# Tuning a minibinder against a RimJ/RimL family N-acetyltransferase

The target is a RimJ/RimL family protein N-acetyltransferase from Alphaproteobacteria, or possibly one domain of it: MHRSAEIIVTPRLILRSLASADIQVLYDHVLSDAAVMAAALFGGPMSFSQSIRFIDRSFDNGSGKRGLGVLVERDTQQVVGFAGLLQCAALGKPDFELGFVLRRSAWGRGYATEIGRGQLHYGFHVLGLPRILALASPKNNASIAVLKKIGMDFHSNVLDAQRGDRLVYAARRPL

The starting design is a minibinder of 78 residues: MKYTAKEQLARVFRILLNMAKDGVISKEKAKEKFYDNFGELYSEANPKEKKDLEELLEAVENLDDDNLFEEFNEYIKK

Here is the predicted structure of the unmutated complex.
């Protein structure tokens, strides 16, 4: 049996690799939740079948380096969502974008800002990325506020035929 | 994005079987969810993909339910 690897540790949160037991929890509280997934860049809630395919495609497969991981509250060990750095070609060249999705019970506690900062630090200083992107719907003011608060700057608009207008925010590795 | 429909379904079933091995779901539930995934992928598949998916479905139906995890792992190594 493989133990889940810790990827990012913040004061209140751990981002770790996915384990089998997390799949049902993510489905029940995150991926199937219409309100949670309406706020996410992934377009809407998923069936269980869609969730399995999404997890297979997007999570880090136990490498602990890149891809999505499970976001856990340290004090309770409760799964509160998922986050991670994903390959991104929104600007026509290989980049990485940060993402985060929180279950409803975790909203309004500063967790998005906390893990967003953690992801920027990890991407720049552990992975050595020259820059990190984040995409948000122009209508998602809460996400945009988090991106600004963690020090990302507006870069450009992109039009996705399937997802519509998206704002691209970027941060560069400090010199 | 590089996986064929057959490869996607096989990877899904491996995940479901690992969940069953770890006691998260039953083997019966894992097969039920496999069939759900088959149906979703099949409905959007072209004729070649449909034949490939049917091949995988037949292989899974021929596995010994008492050794499902082990037999499927051997099948996909081929």
């Amino acid at each position: 049996m493989h133990r889940s690897a810790e990827i990012i540790v913040t004061p209140r949160l751990i981002l770790r690799s996915l384990a089998s037991a997390d799949i049902q929890v993510l489905y029940d509280h995150v991926l199937s939740d219409a309100a949670v997934m309406a706020a996410a860049l992934f377009g809407g809630p998923m069936s269980f079948s869609q969730s399995i395919r999404f997890i297979d495609r997007s999570f880090d497969n136990g490498s602990g380096k890149r891809g999505l991981g499970v976001l856990v509250e340290r004090d309770t060990q409760q799964v509160v969502g998922f986050a991670g750095l994903l390959q991104c070609a929104a600007l026509g060249k290989p980049d990485f974008e940060l993402g985060f999705v929180l279950r409803r019970s975790a909203w309004g506690r500063g967790y998005a800002t906390e893990i967003g900062r953690g992801q920027l630090h990890y991407g720049f200083h552990v992975l050595g990325l020259p820059r990190i992107l984040a995409l948000a719907s122009p209508k998602n003011n809460a996400s945009i506020a988090v991106l600004k608060k963690i020090g990302m700057d507006f870069h450009s608009n992109v039009l996705d035929a399937q997802r519509g207008d998206r704002l691209v925010y970027a941060a560069r590795r400090p010199l | 994005m590089k996986y064929t429909a057959k490869e996607q379904l096989a990877r899904v079933f491996r995940i479901l079987l690992n969940m069953a091995k770890d006691g998260v779901i039953s083997k019966e539930k894992a097969k039920e969810k496999f069939y759900d995934n088959f149906g979703e992928l099949y409905s959007e598949a072209n004729p070649k993909e449909k034949k490939d998916l049917e091949e995988l479905l037949e292989a899974v139906e021929n596995l010994d339910d008492d050794n499902l995890f082990e037999e499927f792992n051997e099948y996909i190594k081929k």

All structures and binding outcomes described here come from computation, not from measurement.

## The site

The site is mostly helical and draws on two stretches of the target. One supplies Ser20, Ala21 and Ile23. The other, from Ser47 to Asp56, sets the hydrophobic Phe48 and Ile52 among polar and charged residues.

From the binder's first helix, Arg11 forms a salt bridge with target Asp56, Val12 lies against target Ile52 and Arg53, and Ile15 meets target Ile52 and Asp56. Further along, binder Met19 contacts target Ile23, binder Asp22 hydrogen-bonds to target Ser20, and the binder's loop residue Val24 rests on target Ser20 and Ala21.

From the binder's second helix, Lys33 lies against target Phe48, and Asn37 hydrogen-bonds to target Ser49 and Arg53. That arginine also forms a salt bridge with binder Glu40 and touches binder Leu41.

Each variant is made from, and compared with, the best design so far, called the parent. Changes always refer to the binder.

## V12A

V12A, in the first helix, is predicted to be strongly advantageous. Valine presses against target Ile52 and Arg53, whereas alanine only grazes them. Less contact can help when space is tight: a branched valine may hold the helix slightly away from the target, and alanine also suits helices better.

The variant becomes the parent. Its model also has binder Leu16 against target Ile52, and hydrogen bonds from binder Glu40 to target Ser47 and from the backbone of binder Asn37 to target Ser49.

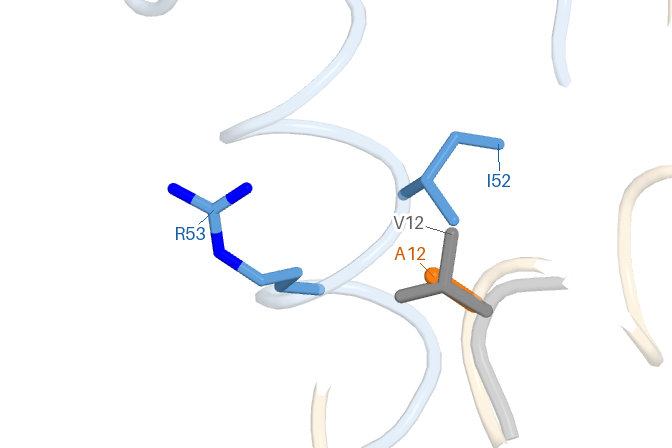
V12A, with the old side chain in gray, the new one in orange, and target Ile52 and Arg53 in blue. Each close-up shows one of several predicted models, with close polar atoms joined by dashes; some don't hold up in repeat predictions, and the text doesn't count them.

## K33I and N37Y

With K33I and N37Y in the second helix, the design ranks far lower. The parent uses these positions to contact target Phe48 and to hydrogen-bond with target Ser49 and Arg53. The variant cannot be placed reliably on the target, so its contacts offer no explanation, and neither change is kept.

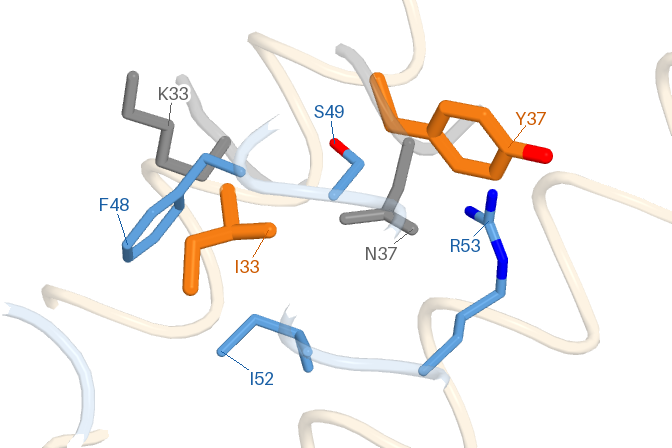
K33I and N37Y, shown with target Phe48, Ser49, Ile52 and Arg53.

## N37F and L41A

Combining N37F with L41A is predicted to be severely damaging. The new phenylalanine reaches target Phe48, Ser49 and Ile52, but makes none of asparagine's hydrogen bonds, and alanine gives up leucine's contact with target Arg53. Binder Leu16 also leaves target Ile52, while binder Glu40 switches its hydrogen bond from target Ser47 to Ser49. The added hydrophobic contact apparently cannot repay these losses, and the parent stays.

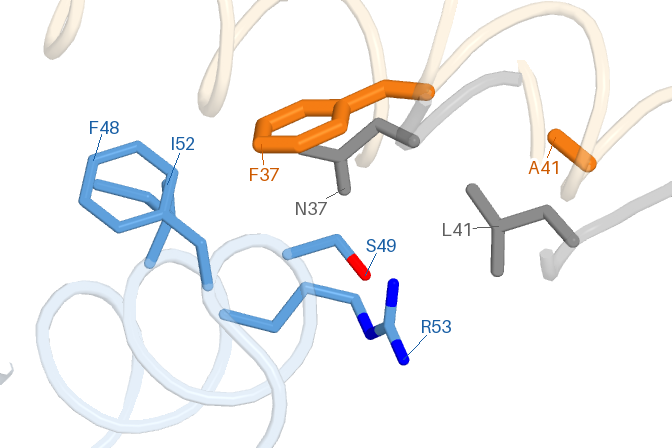
N37F and L41A, shown with target Phe48, Ser49, Ile52 and Arg53.

## V24E and E40A

The variant carrying V24E and E40A ranks much lower and is dropped. One change puts a charge where the loop valine rests on target Ser20 and Ala21. The other removes the carboxylate that engages target Ser47 and Arg53. Either could be costly, but no dependable bound arrangement emerges to show what happens.

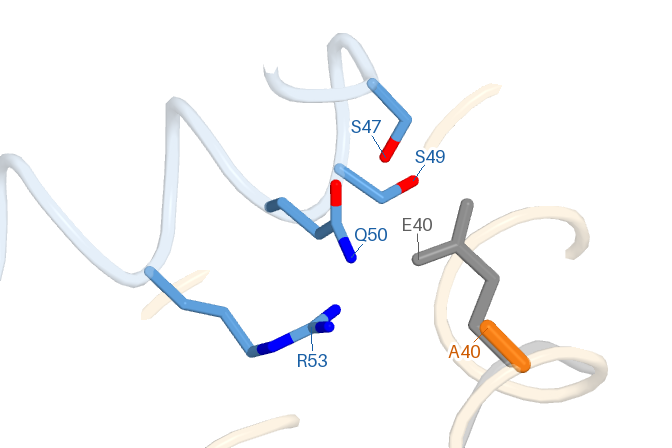
E40A with target Ser47, Ser49, Gln50 and Arg53, the variant overlaid on the parent's pose.

## K33A and E40M

K33A together with E40M is predicted to be very damaging. Alanine still touches target Phe48, while methionine lies against target Ser49 and Gln50 in place of glutamate's hydrogen bond and salt bridge. Binder Leu16, Met19 and Ile25 gather on target Phe48, but binder Asp22 and Val24 lose packing against target Ser20, and binder Asn37 loses a hydrogen bond to target Ser49. This looks like a poor exchange of polar bonds for packing. The parent is retained.

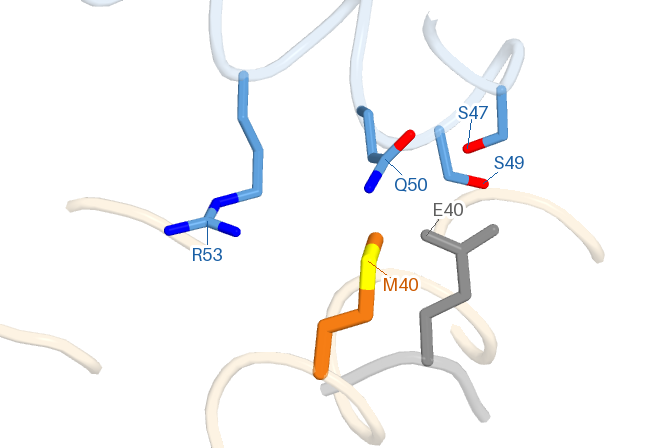
E40M beside target Ser47, Ser49, Gln50 and Arg53.

## K27Y and K33H

The pair K27Y and K33H, both in the second helix, ranks higher and is carried forward. Position 27 has no lasting contact with the target before or after. Histidine, like lysine, sits against target Phe48, and its flat ring may suit that aromatic neighbor better than a flexible, charged chain. The gain nevertheless belongs to the pair, since a residue outside the interface can also matter.

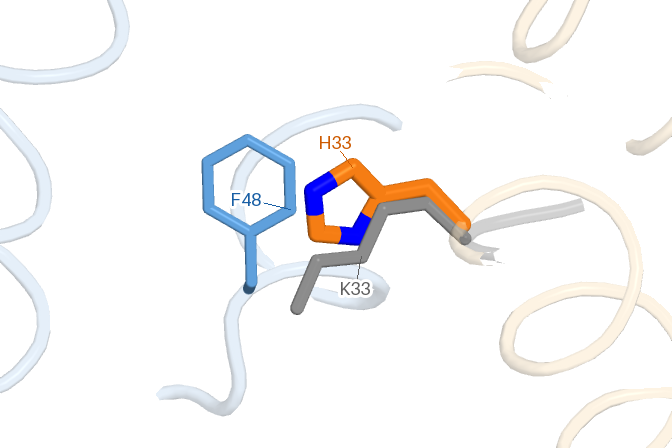
K33H next to target Phe48.

## H33N

On its own, H33N is predicted to be damaging, so histidine stays. Both residues contact target Phe48, but a small amide probably offers the phenyl ring a poorer surface than an imidazole does. This supports histidine over asparagine without settling what K27Y contributes.

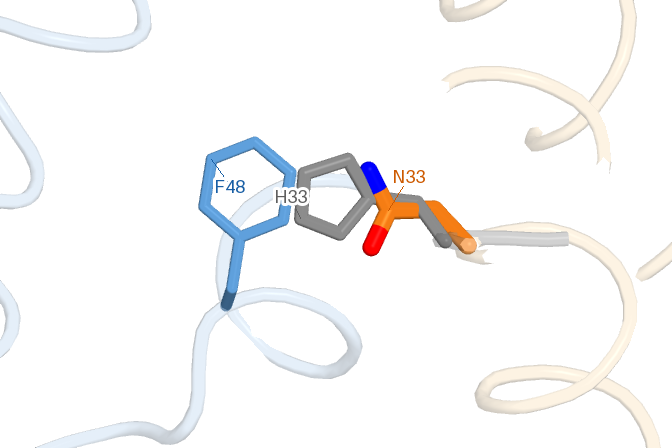
H33N next to target Phe48.

## Y3K and N37Q

Introducing Y3K and N37Q leaves the design ranking far lower than the parent, which stands. Position 3, in a binder loop, only brushes target Asp56 with either residue. Glutamine still hydrogen-bonds to target Arg53 and touches target Ser49, but a bond to that serine's backbone replaces asparagine's bonding pattern there. Hydrogen bonds depend on geometry, so an extra methylene may be enough to hurt, although Y3K cannot be excluded.

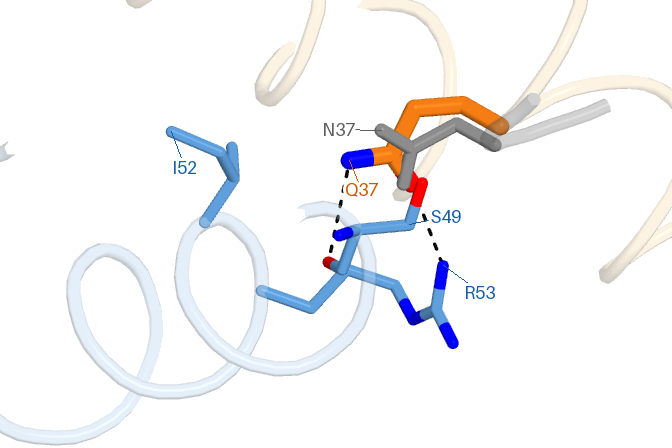
N37Q with target Ser49, Ile52 and Arg53.

## A12I and E40D

A12I with E40D is predicted to be heavily damaging and is not kept. Isoleucine restores the packing against target Ile52 and Arg53 that valine had, and perhaps the crowding too. Aspartate keeps the salt bridge to target Arg53 but lacks the bond to target Ser47. Binder Met19 gains contact with target Phe48, while binder Val24 and Leu41 part from target Ser20 and Arg53, respectively. Either change could account for the drop.

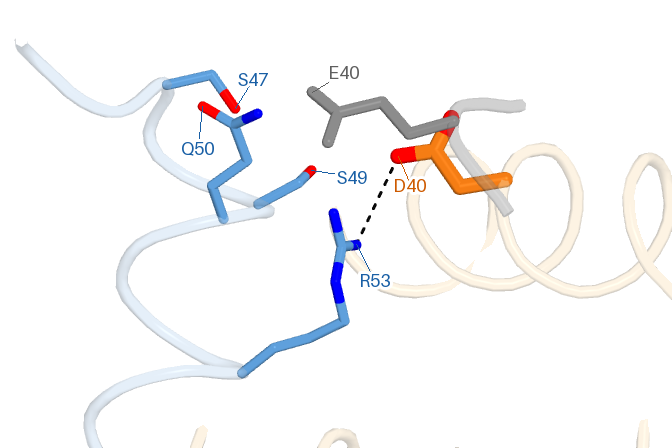
E40D among target Ser47, Ser49, Gln50 and Arg53.

## N18K and Y35R

Together, N18K and Y35R are predicted to be advantageous, and this variant becomes the parent. Position 18, in the first helix, just skims target Ser20 before and after, and position 35, in the second, makes no persistent contact. The contacts do not explain the gain. Added positive charge or an effect on the binder's own helices is possible.

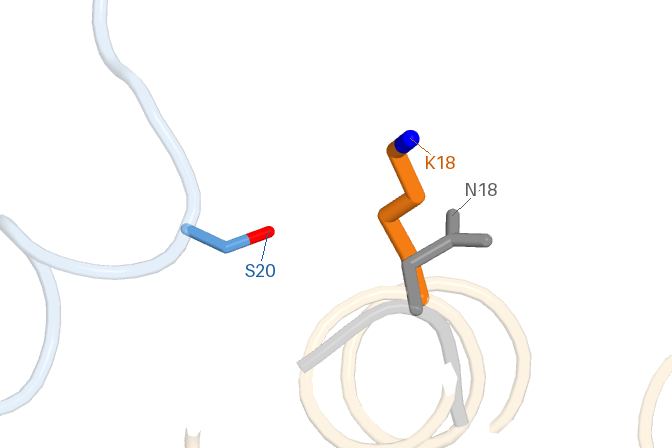
N18K near target Ser20.

## A5P and I15V

A5P and I15V, both in the first helix, are predicted to be tolerated, ranking about level with the parent. Position 5 has no stable contact either way, and valine meets target Ile52 and Asp56 as isoleucine does. A slightly smaller hydrophobic residue seems adequate here, but with no clear gain the parent is unchanged.

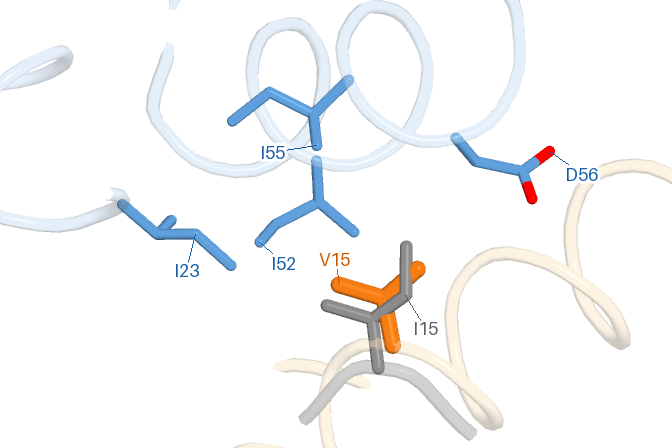
I15V with target Ile23, Ile52, Ile55 and Asp56.

## L16A

The single change L16A ranks far lower. Alanine loses leucine's contact with target Ile52, and on the binder's other helix Asn37 loses a hydrogen bond to target Ser49. Leucine, which is retained, may both fill space and help position its neighbors. Trimming to alanine thus has opposite effects at positions 12 and 16, only a helical turn apart.

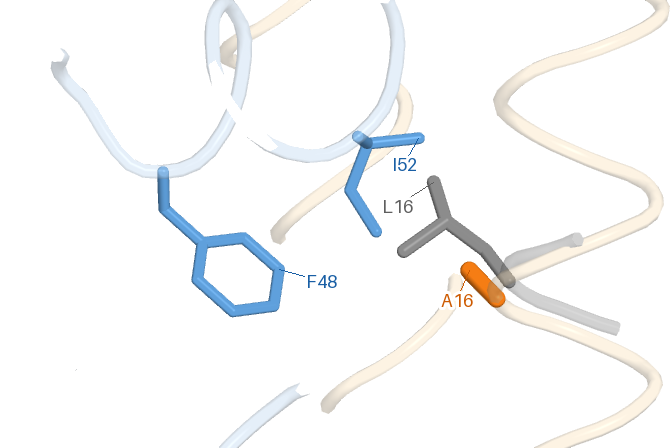
L16A beside target Phe48 and Ile52.

## L16F

L16F is predicted to be strongly damaging, and leucine again stays. Phenylalanine keeps contact with target Ile52, yet the backbone of binder Asn37 loses its hydrogen bond to target Ser49. Since smaller and larger replacements both disturb that asparagine, position 16 appears to depend on shape as well as hydrophobicity.

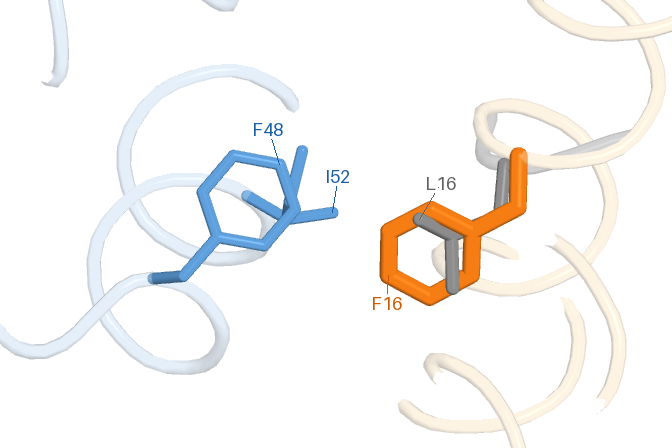
L16F beside target Phe48 and Ile52.

## N37Y

Made alone, N37Y ranks much lower and is discarded. Tyrosine lies against target Ser49 but has no hydrogen bond to it or to target Arg53. Binder Glu40 turns to target Ser49, abandoning target Ser47 and the salt bridge. Binder Leu16 gains contact with target Phe48, and binder Asp22 loses packing on target Ser20. The bulky ring seems to disrupt a whole polar network, which may also contribute to the earlier result with K33I.

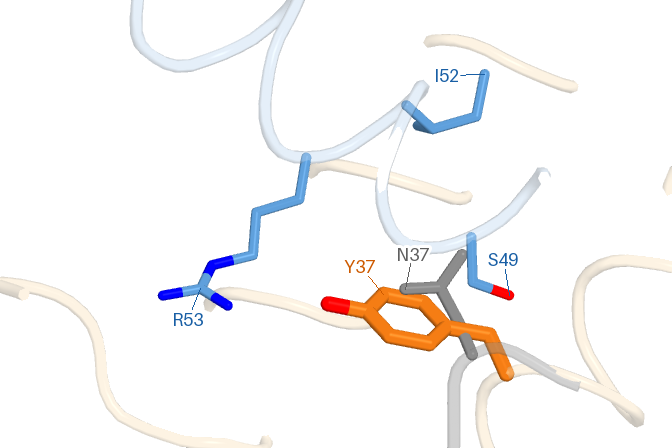
N37Y with target Ser49, Ile52 and Arg53.

## L16W and N37Q

Pairing L16W with N37Q is predicted to be severely damaging, so the parent remains. The changes enlarge both the leucine that meets target Ile52 and the asparagine that bonds to target Ser49 and Arg53. Crowding would fit earlier results at these positions, but the variant's placement is too uncertain to interpret.

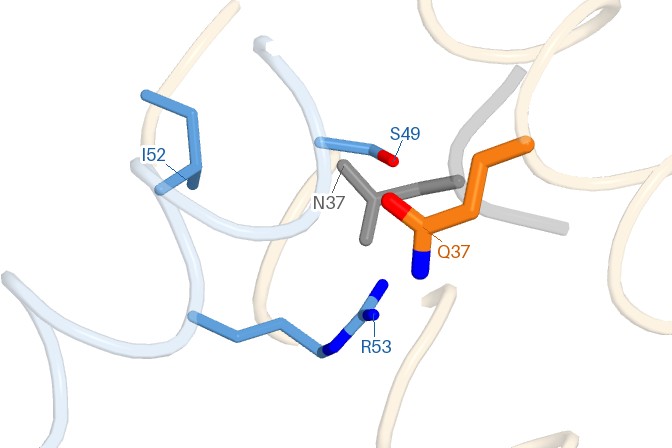
N37Q, drawn with target Ser49, Ile52 and Arg53.

## E40S

With E40S, the design ranks far lower. Serine manages a hydrogen bond to target Arg53, but the salt bridge and the bond to target Ser47 are gone. A polar group alone appears insufficient without the charge and reach of glutamate, which is kept.

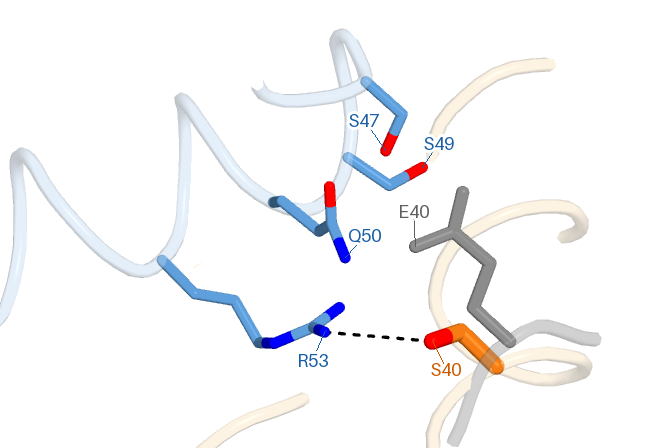
E40S among target Ser47, Ser49, Gln50 and Arg53.

## E40L

E40L is predicted to be very damaging and is set aside. Leucine makes only glancing contact with target Gln50 and Arg53 and replaces neither of glutamate's polar bonds. Binder Asn37 gains packing on target Arg53 but loses its hydrogen bonds to target Ser49, and binder Val24 leaves target Ala21. As N37Y also suggests, binder positions 37 and 40 seem to support each other.

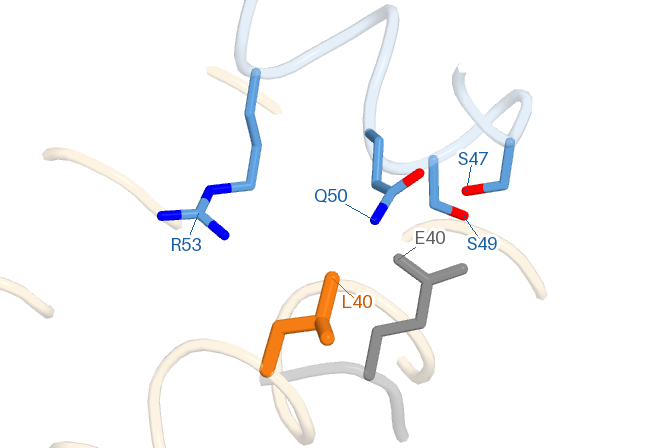
E40L among target Ser47, Ser49, Gln50 and Arg53.

## R11E

The charge reversal R11E ranks much lower. Glutamate still lies against target Asp56, but two negative charges now sit close together where there was a salt bridge. Lost attraction and added repulsion are the likely causes, and arginine stays.

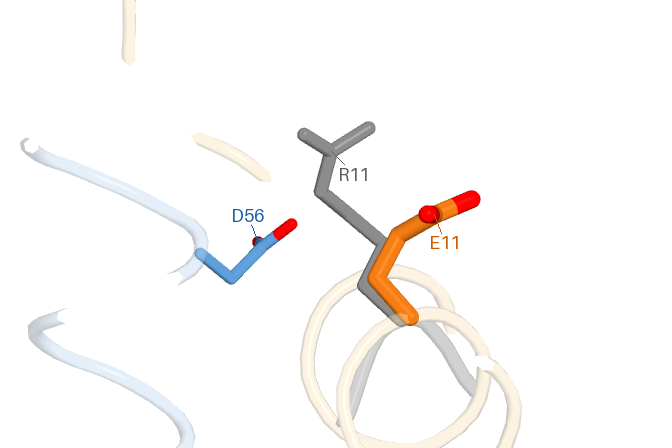
R11E next to target Asp56.

## The resulting design

The best design overall carries V12A, N18K, K27Y, K33H and Y35R: MKYTAKEQLARAFRILLKMAKDGVISYEKAKEHFRDNFGELYSEANPKEKKDLEELLEAVENLDDDNLFEEFNEYIKK

It ranks far higher than the starting design, and its interface is predicted with confidence.

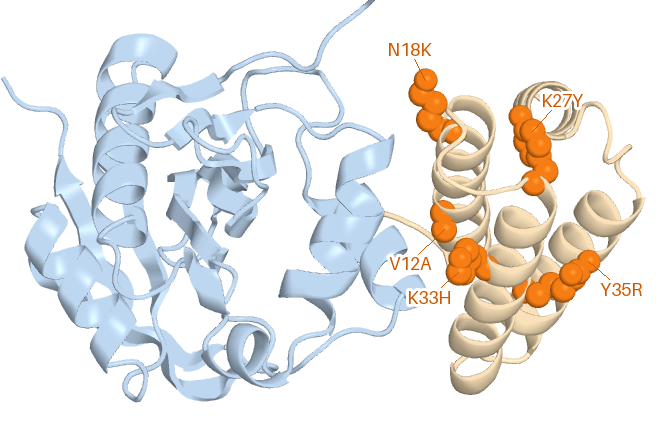
The whole final complex, with the target in pale blue, the binder in pale orange, and side chains that differ from the start as orange spheres.

## What this target wants from a binder

Around target Ile52, the predictions favor carefully sized hydrophobic residues: alanine at binder position 12, leucine at 16, and isoleucine or valine at 15. Against target Phe48, they prefer histidine to asparagine at binder position 33.

They also favor specific polar partners: binder Arg11 for target Asp56, binder Asn37 for target Ser49 and Arg53, and binder Glu40 for target Ser47 and Arg53. Binder Met19, Asp22, Val24 and Leu41 complete the modelled interface, though none is tested alone. Binder Lys18, Tyr27 and Arg35 arrive in favorable pairs, with their individual roles unresolved.

The predictions argue against bulk at position 12, a much smaller or an aromatic residue at 16, and negative charge at 11. They consistently disfavor variants that replace binder Asn37 or Glu40, even when the replacement brings new packing.